The target was a DUF6165 family protein from Methylocystis sp. MJC1.

Target sequence: MTNRQSISGNNEPLMLPASIGELFDRISILELKEHHIADVKKLSNVRQELKLLRETECRLRLATSDLASVRRELAEVNAALWAIEDEIRECERRGDFGSRFIELARSVYLQNDRRSALKYRLNQLCGSSLVEEKSYC

Starting minibinder sequence: LFELIEKIVNQPSTIAEEIYEMVDNVDPTTEGGRLFKNIFYVALVIRGLRIKLRKGGLSEEEREEYERLLEEYKEVLRELMRKVEVFANR

Predicted starting complex, target first:
């Protein structure tokens, strides 16, 4: 994750240092958006951010089979969440608040717990945040 | 946020599309965004359970299960709301 701290009168957003888990989480979310979004302007913005995050990933030179496995699982959880949230909105449009709606909404909460655990595991496998470890490489 | 959650848990009919759009625009990769989305979807669980229990047609065993789940998710919501207050007061 590229990080640039800016504090000025025009109030540009502060970018705090991102963890490895947050980096991979954001990449997986953007990859889902790239796959699903049709609006050309939104798609262009998604691709631009994704390019920057992938460049950051490359600079970190993270290479373990354990990372690949956990990262794949994180991407699967985010894909499931996308599909679940989409189905919840369809249930809402139909006014269908039965057992399926409850199951779907519960699944979002449970999957978000799993998502958090996977991000934590990625951070542990990588040791720490992107920029605040003592000397390593 | 409290007013929105209270509205959701008590809403037996369709909630506004704009609320879902607002939730979809929350950045899920941030701590605050994750907390907000968890609260929203837990509120949807509570709402669904309340609708189910009010509608009727449940066996006694089914009713007891849904009542237990409702109390469970109310406690989850309370914990999440407590986290919001800690987060907001920093």

All structures and outcomes were computed rather than measured, with each effect judged by comparing predicted interfaces.

## Trial 1: L44S and I51Y

The mutations L44S and I51Y, in binder helix 3, scored below the parent, here the starting design. Both positions kept their target partners, Phe101 and Phe97 respectively, but binder Arg47 no longer lay against Phe97. Serine probably covered an aromatic surface less well than leucine, although either mutation could have been responsible.

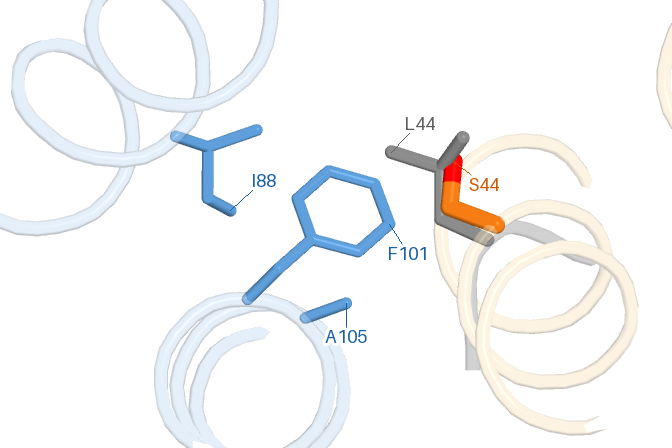
L44S near target Ile88, Phe101 and Ala105, with the old side chain gray, the new one orange and target residues blue. Only one of the repeated predictions is pictured each time, with dashes for its possible hydrogen bonds; the description keeps to bonds found in a majority of the models.

## Trial 2: T14E and L44Y

Combining T14E, in a binder loop, with L44Y was predicted to destabilize the complex greatly. Glu14 largely lost threonine's contact with target Glu92, perhaps through charge repulsion. Tyr44 kept target Phe101, reached Ile88 and hydrogen-bonded to Glu92, but binder Tyr20, Val45 and Arg47 lost packing, suggesting that the ring crowded its neighbours.

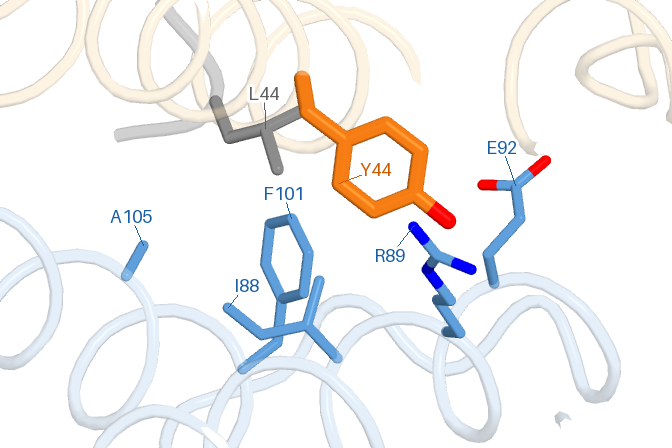
L44Y among target Ile88, Glu92 and Phe101.

## Trial 3: Y41V and Y73F

With Y41V in helix 3 and Y73F in helix 4, the binder scored below the parent. Val41 still met target Glu85, Ile88 and Val108, but the pose shifted. Phe73, lacking a hydroxyl, lost the hydrogen bond to target Arg106 and rested against Ala105, Val108 and Tyr109. Either tyrosine may have helped to position the binder.

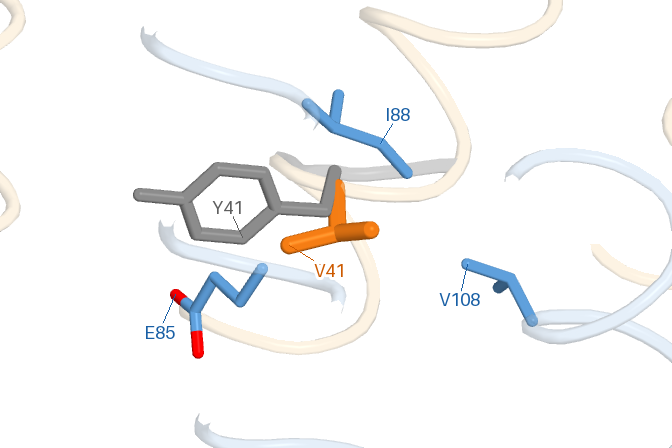
Y41V beside target Glu85, Ile88 and Val108, with the old binder laid onto the new pose.

## Trial 4: G48A

G48A, in helix 3, was predicted to stabilize the complex and was carried forward. Glycine had only grazed target Phe97, Phe101 and Ile102, whereas alanine nestled against them. Its methyl group probably filled a small hydrophobic gap, and alanine also suits a helix better. The gain came despite a lost hydrogen bond between binder Lys52 and target Ser99.

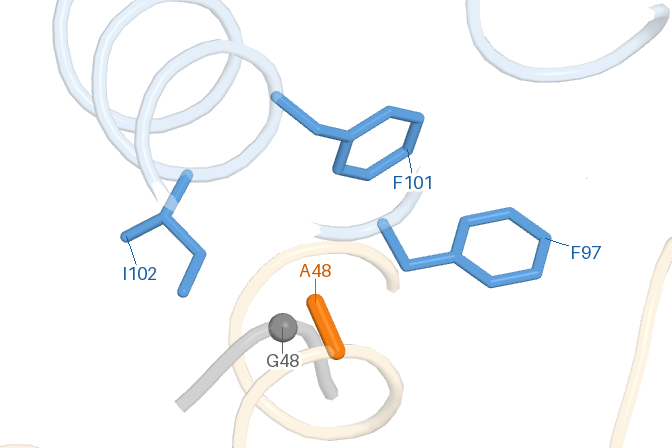
G48A beside target Phe97, Phe101 and Ile102.

## Trial 5: V45G and A48V

The helix 3 pair V45G and A48V scored about level with the new parent, which was retained. Val48 kept alanine's partners, while Gly45 gave up most of valine's contact with target Ala105 and Arg106. New interactions, including a salt bridge from binder Glu72 to target Arg106, may have offset that loss.

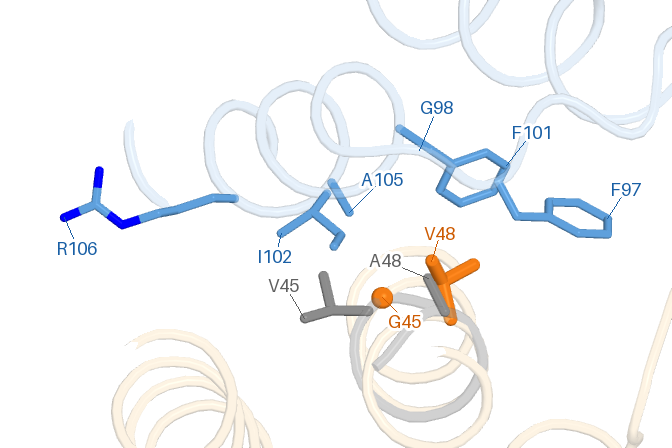
A48V and V45G with target Phe97, Phe101, Ile102, Ala105 and Arg106.

## Trial 6: L49V and K52Q

L49V and K52Q, further along helix 3, scored above the parent, and both were kept. Val49 preserved leucine's contact with target Ile102. Where Lys52 had scarcely reached the target, Gln52 lay against its Gly98 and hydrogen-bonded to the backbone of Phe97. A neutral amide plausibly suited this loop better, although its contribution was not isolated.

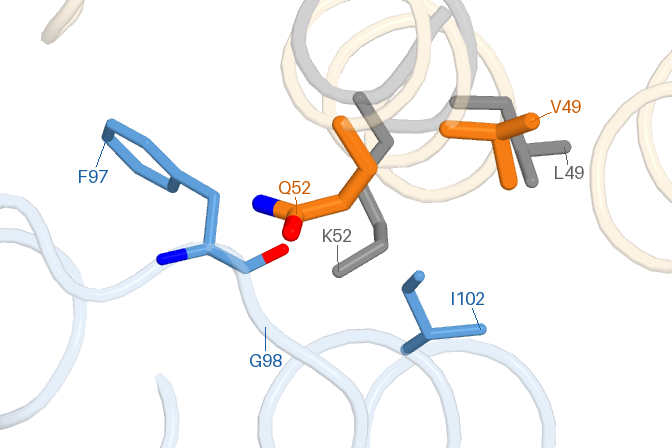
K52Q and L49V near target Phe97, Gly98 and Ile102.

## Trial 7: T14K and T29S

The loop mutations T14K and T29S left predicted stability essentially unchanged and were not adopted. Lys14 traded threonine's packing against target Glu92 and Phe97 for a hydrogen bond to the Arg93 backbone. Ser29 reproduced threonine's interactions with target Asp25, Arg26 and Lys119, suggesting that the methyl group was dispensable.

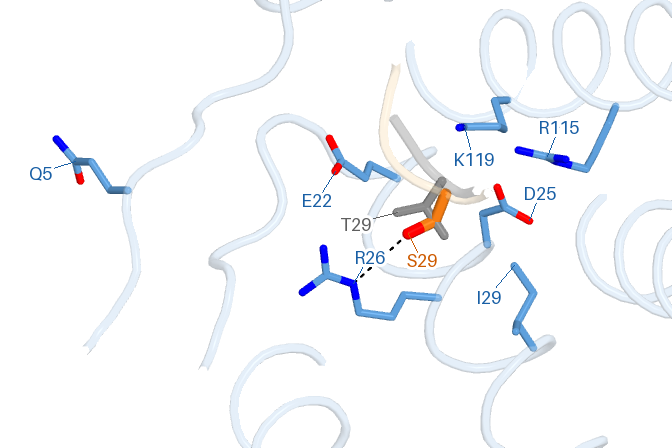
T29S with target Asp25, Arg26 and Lys119.

## Trial 8: L44F and V49Y

Introducing L44F and V49Y was predicted to destabilize the complex. The new rings still met target Phe101 and Ile102, respectively, but binder Ala48 lost touch with target Phe97, and binder Arg34 lost its hydrogen bond to target Ser116. The added bulk may have prevented helix 3 from seating closely.

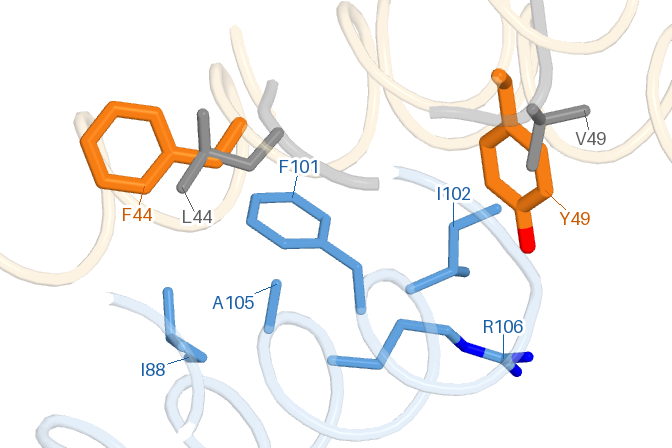
L44F and V49Y beside target Phe101 and Ile102.

## Trial 9: P28W and R34E

A variant with P28W in a loop and R34E in helix 3 scored on a par with the parent and was set aside. Trp28 exchanged proline's packing against target Ile29 for Val108, Asn112 and Arg115. Glu34 replaced a like-charge approach to target Lys119 with salt bridges to Arg115 and Lys119. These apparently favorable contacts did not explain the flat result.

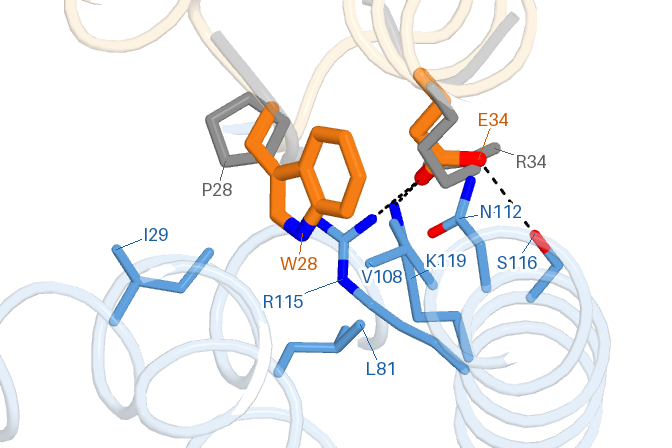
P28W and R34E among target Ile29, Asn112, Arg115 and Lys119.

## Trial 10: I15V and Y41S

Pairing the loop mutation I15V with Y41S gave a design that scored below the parent. Val15 kept the backbone hydrogen bond to target Glu92. Ser41 reached only target Val108, losing tyrosine's contacts with Glu85, Ile88 and Arg89, and the salt bridge from binder Lys37 to target Glu85 disappeared. Removal of the ring seemed the likelier cause.

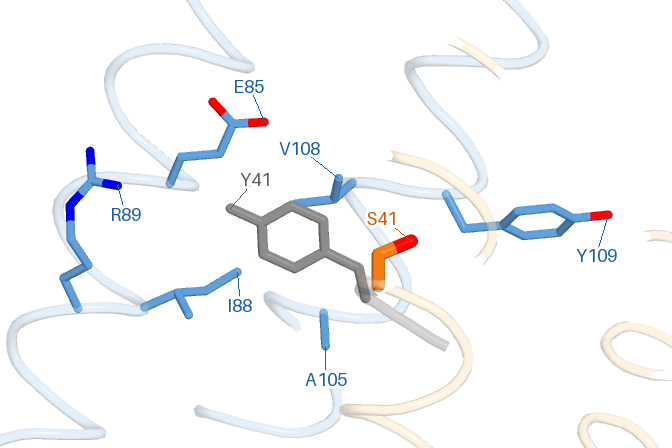
Y41S with target Glu85, Ile88, Arg89 and Val108.

## Trial 11: Y20R and Y41V

Y20R, in helix 2, together with Y41V scored far below the parent. The binder could not be placed reliably, so no new contacts could be assigned. In the parent, both tyrosines had rested against target Ile88, with Tyr20 hydrogen-bonding to target Glu92 and Tyr41 to target Arg89. Replacing both may have removed a central anchor.

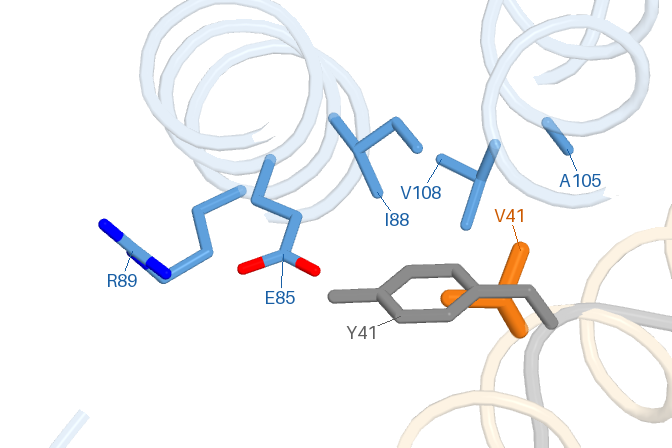
Y41V near target Glu85, Ile88, Arg89 and Val108.

## Trial 12: D27R and R47L

Strong destabilization was predicted for D27R, in a loop, with R47L, in helix 3. Salt bridges from Asp27 to target Arg26 and from Arg47 to target Glu92 were lost. In a shifted pose, Arg27 paired with target Glu85 and Asp86, while Leu47 found no stable partner. The original charges probably helped to hold the binder in register.

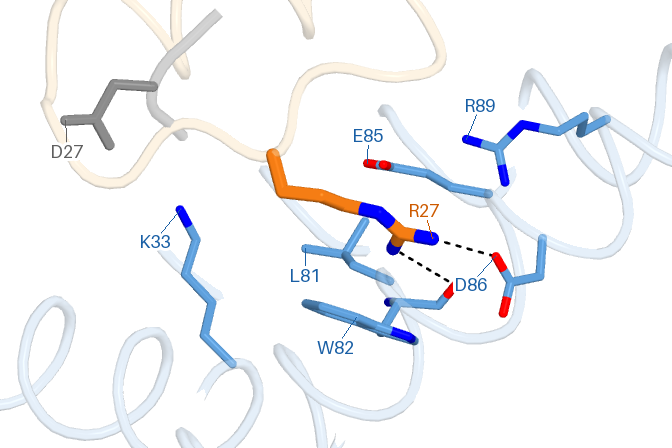
D27R near target Lys33, Trp82, Glu85 and Asp86, with the old binder laid onto the new pose.

## Trial 13: A48L and E72D

The binder bearing A48L and, in helix 4, E72D scored far below the parent. Leu48 touched target Phe97 and Phe101 but no longer Ile102, and Asp72 lost glutamate's marginal contact with target Arg106. Binder Tyr20 also left target Ile88. Leucine was probably too large for the space alanine occupied, though it was not tested alone.

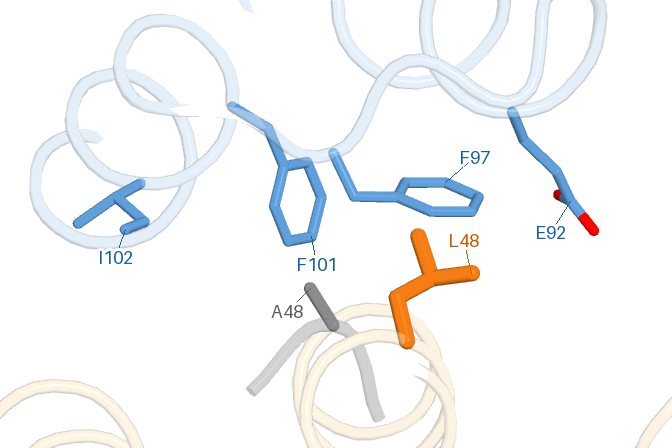
A48L beside target Phe97, Phe101 and Ile102.

## Trial 14: L44R and Q52V

L44R with Q52V was predicted to destabilize the complex severely. Arg44 formed a salt bridge with target Glu92 in place of leucine's hydrophobic contact with Phe101. Val52 touched target Phe97 but could not hydrogen-bond to its backbone as glutamine had. The pose shifted and binder Thr14 and Ile15 lost their contacts, so the new charge pair was apparently poor compensation.

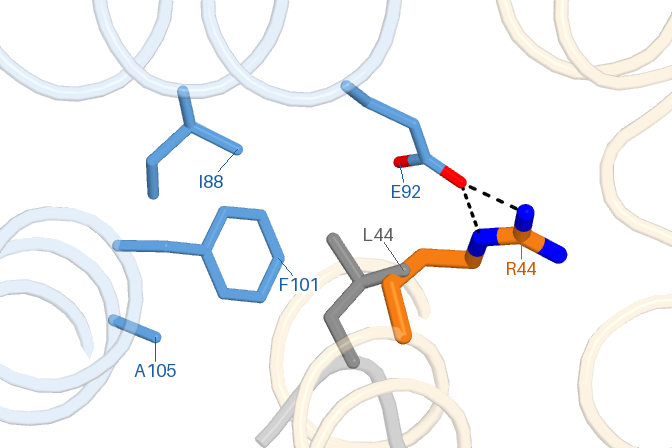
L44R with target Ile88, Glu92 and Phe101.

## Trial 15: P28Y and E72Y

The combination of P28Y and E72Y scored below the parent. Tyr28 kept the backbone hydrogen bond to target Arg115 and leaned on that residue instead of Ile29, while Tyr72 made no lasting target contact. Binder Thr29 and Leu80 also lost packing against target Asp25 and Tyr109, respectively, and these scattered losses may have added up.

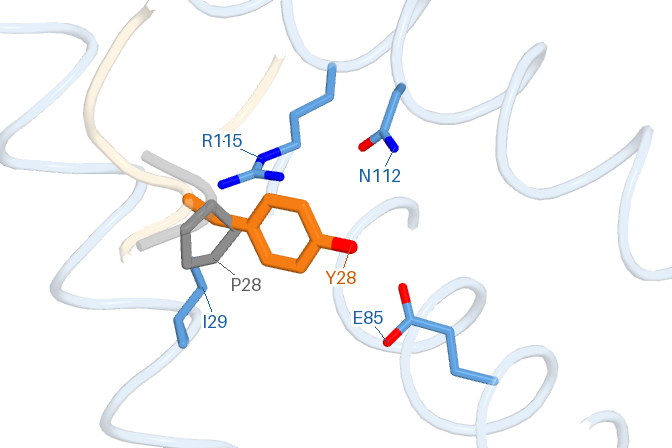
P28Y near target Ile29 and Arg115.

## Trial 16: T14K

On its own, T14K scored about the same as the parent and was not retained. As in trial 7, a hydrogen bond to the backbone of target Arg93 replaced packing against Glu92 and Phe97, apparently an even exchange.

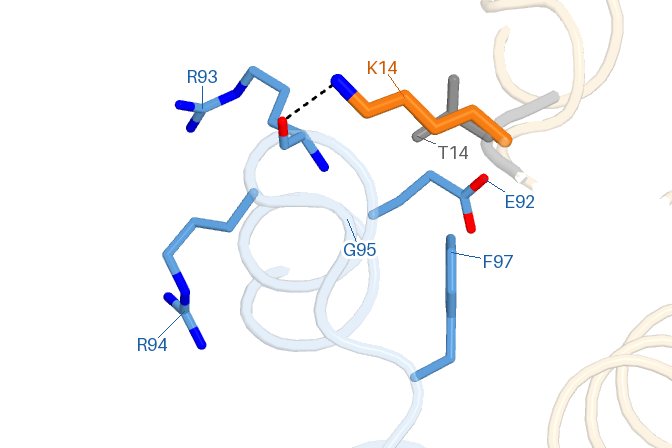
T14K beside target Glu92, Arg93 and Phe97.

## Trial 17: T29S and R34N

Together, T29S and R34N were predicted to stabilize the complex, and the variant became the parent. Arg34 had hydrogen-bonded to target Ser116 but lay near the positive Lys119; neutral Asn34 bonded to target Arg115 instead. Binder Asn38 gained packing against target Asn112, while Ser29 kept threonine's contacts except the hydrogen bond to target Arg26. Since T29S had appeared neutral earlier, R34N was the likelier contributor. Relief of repulsion may not have been the whole reason, because Glu34 had also removed it in trial 9 without a net gain.

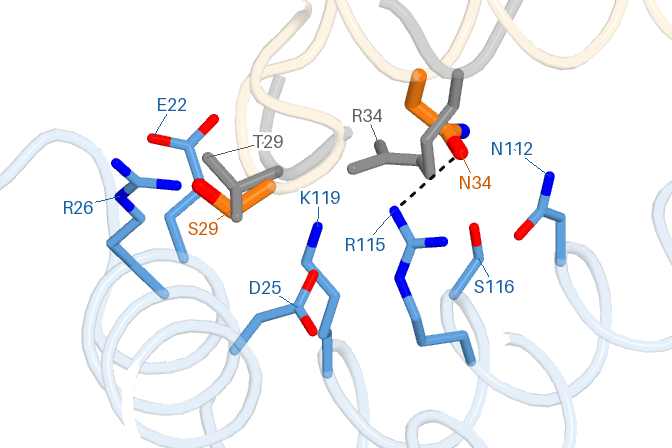
T29S and R34N with target Asp25, Arg26, Arg115, Ser116 and Lys119.

## Trial 18: P28E and N34R

P28E with the reversion N34R scored below the new parent. Glu28 gained a salt bridge to target Arg115, but lost proline's contact with Ile29 and approached the negative Glu85. Arg34 again lay near target Lys119. Either like-charge encounter could have outweighed the bridge.

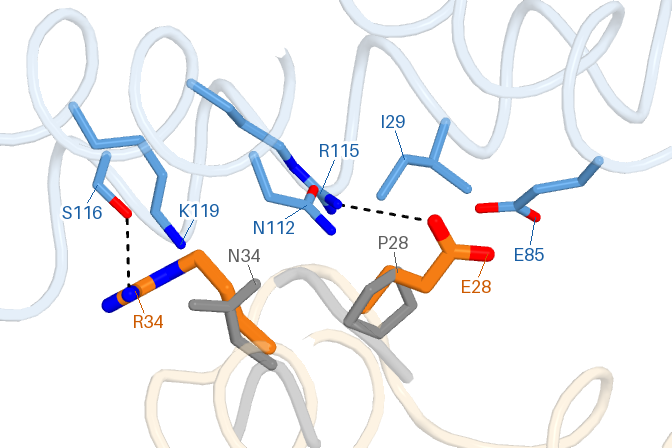
P28E and N34R among target Ile29, Glu85, Arg115 and Lys119.

## Trial 19: Y41W

The single mutation Y41W was predicted to destabilize the complex. Tryptophan met target Glu85, Ile88 and Val108 as tyrosine had, but binder Lys37 lost its salt bridge to Glu85. Because variants with valine or serine here had also fared worse, the site seemed to favor tyrosine's particular size and shape.

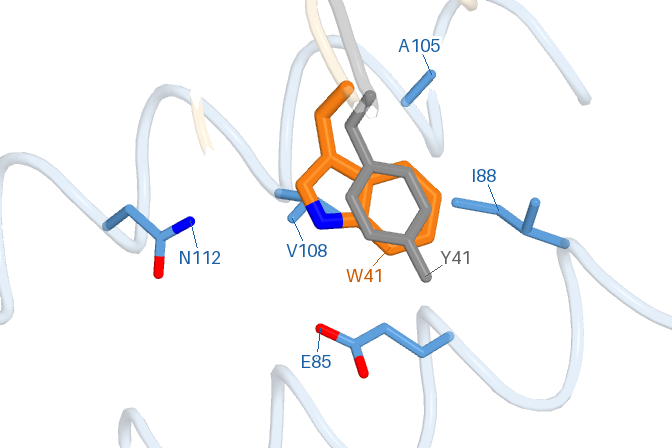
Y41W beside target Glu85, Ile88 and Val108.

## The final design and the target's preferences

The best design came from trial 17. It carried T29S, R34N, G48A, L49V and K52Q, scored far above the starting design and had a confidently predicted interface.

Final sequence: LFELIEKIVNQPSTIAEEIYEMVDNVDPSTEGGNLFKNIFYVALVIRAVRIQLRKGGLSEEEREEYERLLEEYKEVLRELMRKVEVFANR

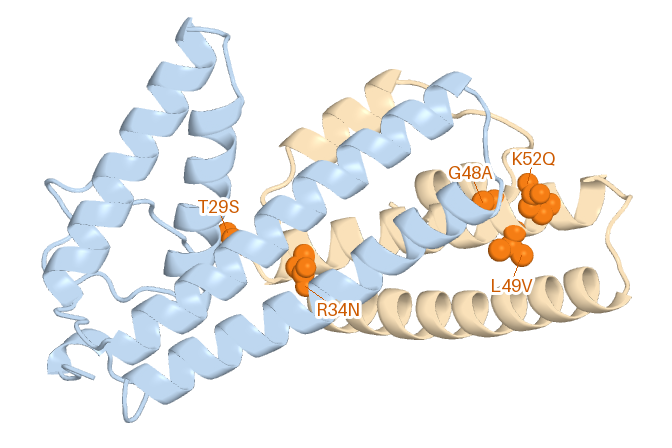
The final complex, with the target pale blue, the binder pale orange and side chains that differ from the start as orange spheres.

The predictions favored a binder whose helix 3 fitted closely against target Phe97, Phe101 and Ile102, using modest aliphatic side chains: Leu44, Ala48 and Val49. Binder Tyr20 and Tyr41 covered target Ile88 nearby. The evidence was firmest for Ala48 and Tyr41, where single mutations isolated the effect.

Around this core, the favored binder offered neutral amides, Gln52 to the backbone of target Phe97 and Asn34 to target Arg115. It kept complementary charges, with Asp27, Lys37 and Arg47 opposite target Arg26, Glu85 and Glu92, respectively. Binder position 29 accepted serine or threonine, and position 14 threonine or lysine.

The predictions argued against replacing Tyr41 and, on the evidence of paired mutations, against leucine at binder position 48, polar or aromatic residues at 44, arginine at 34, and loss of the salt bridges at 27 and 47. Added bulk or new salt bridges brought no predicted benefit when they displaced the existing fit.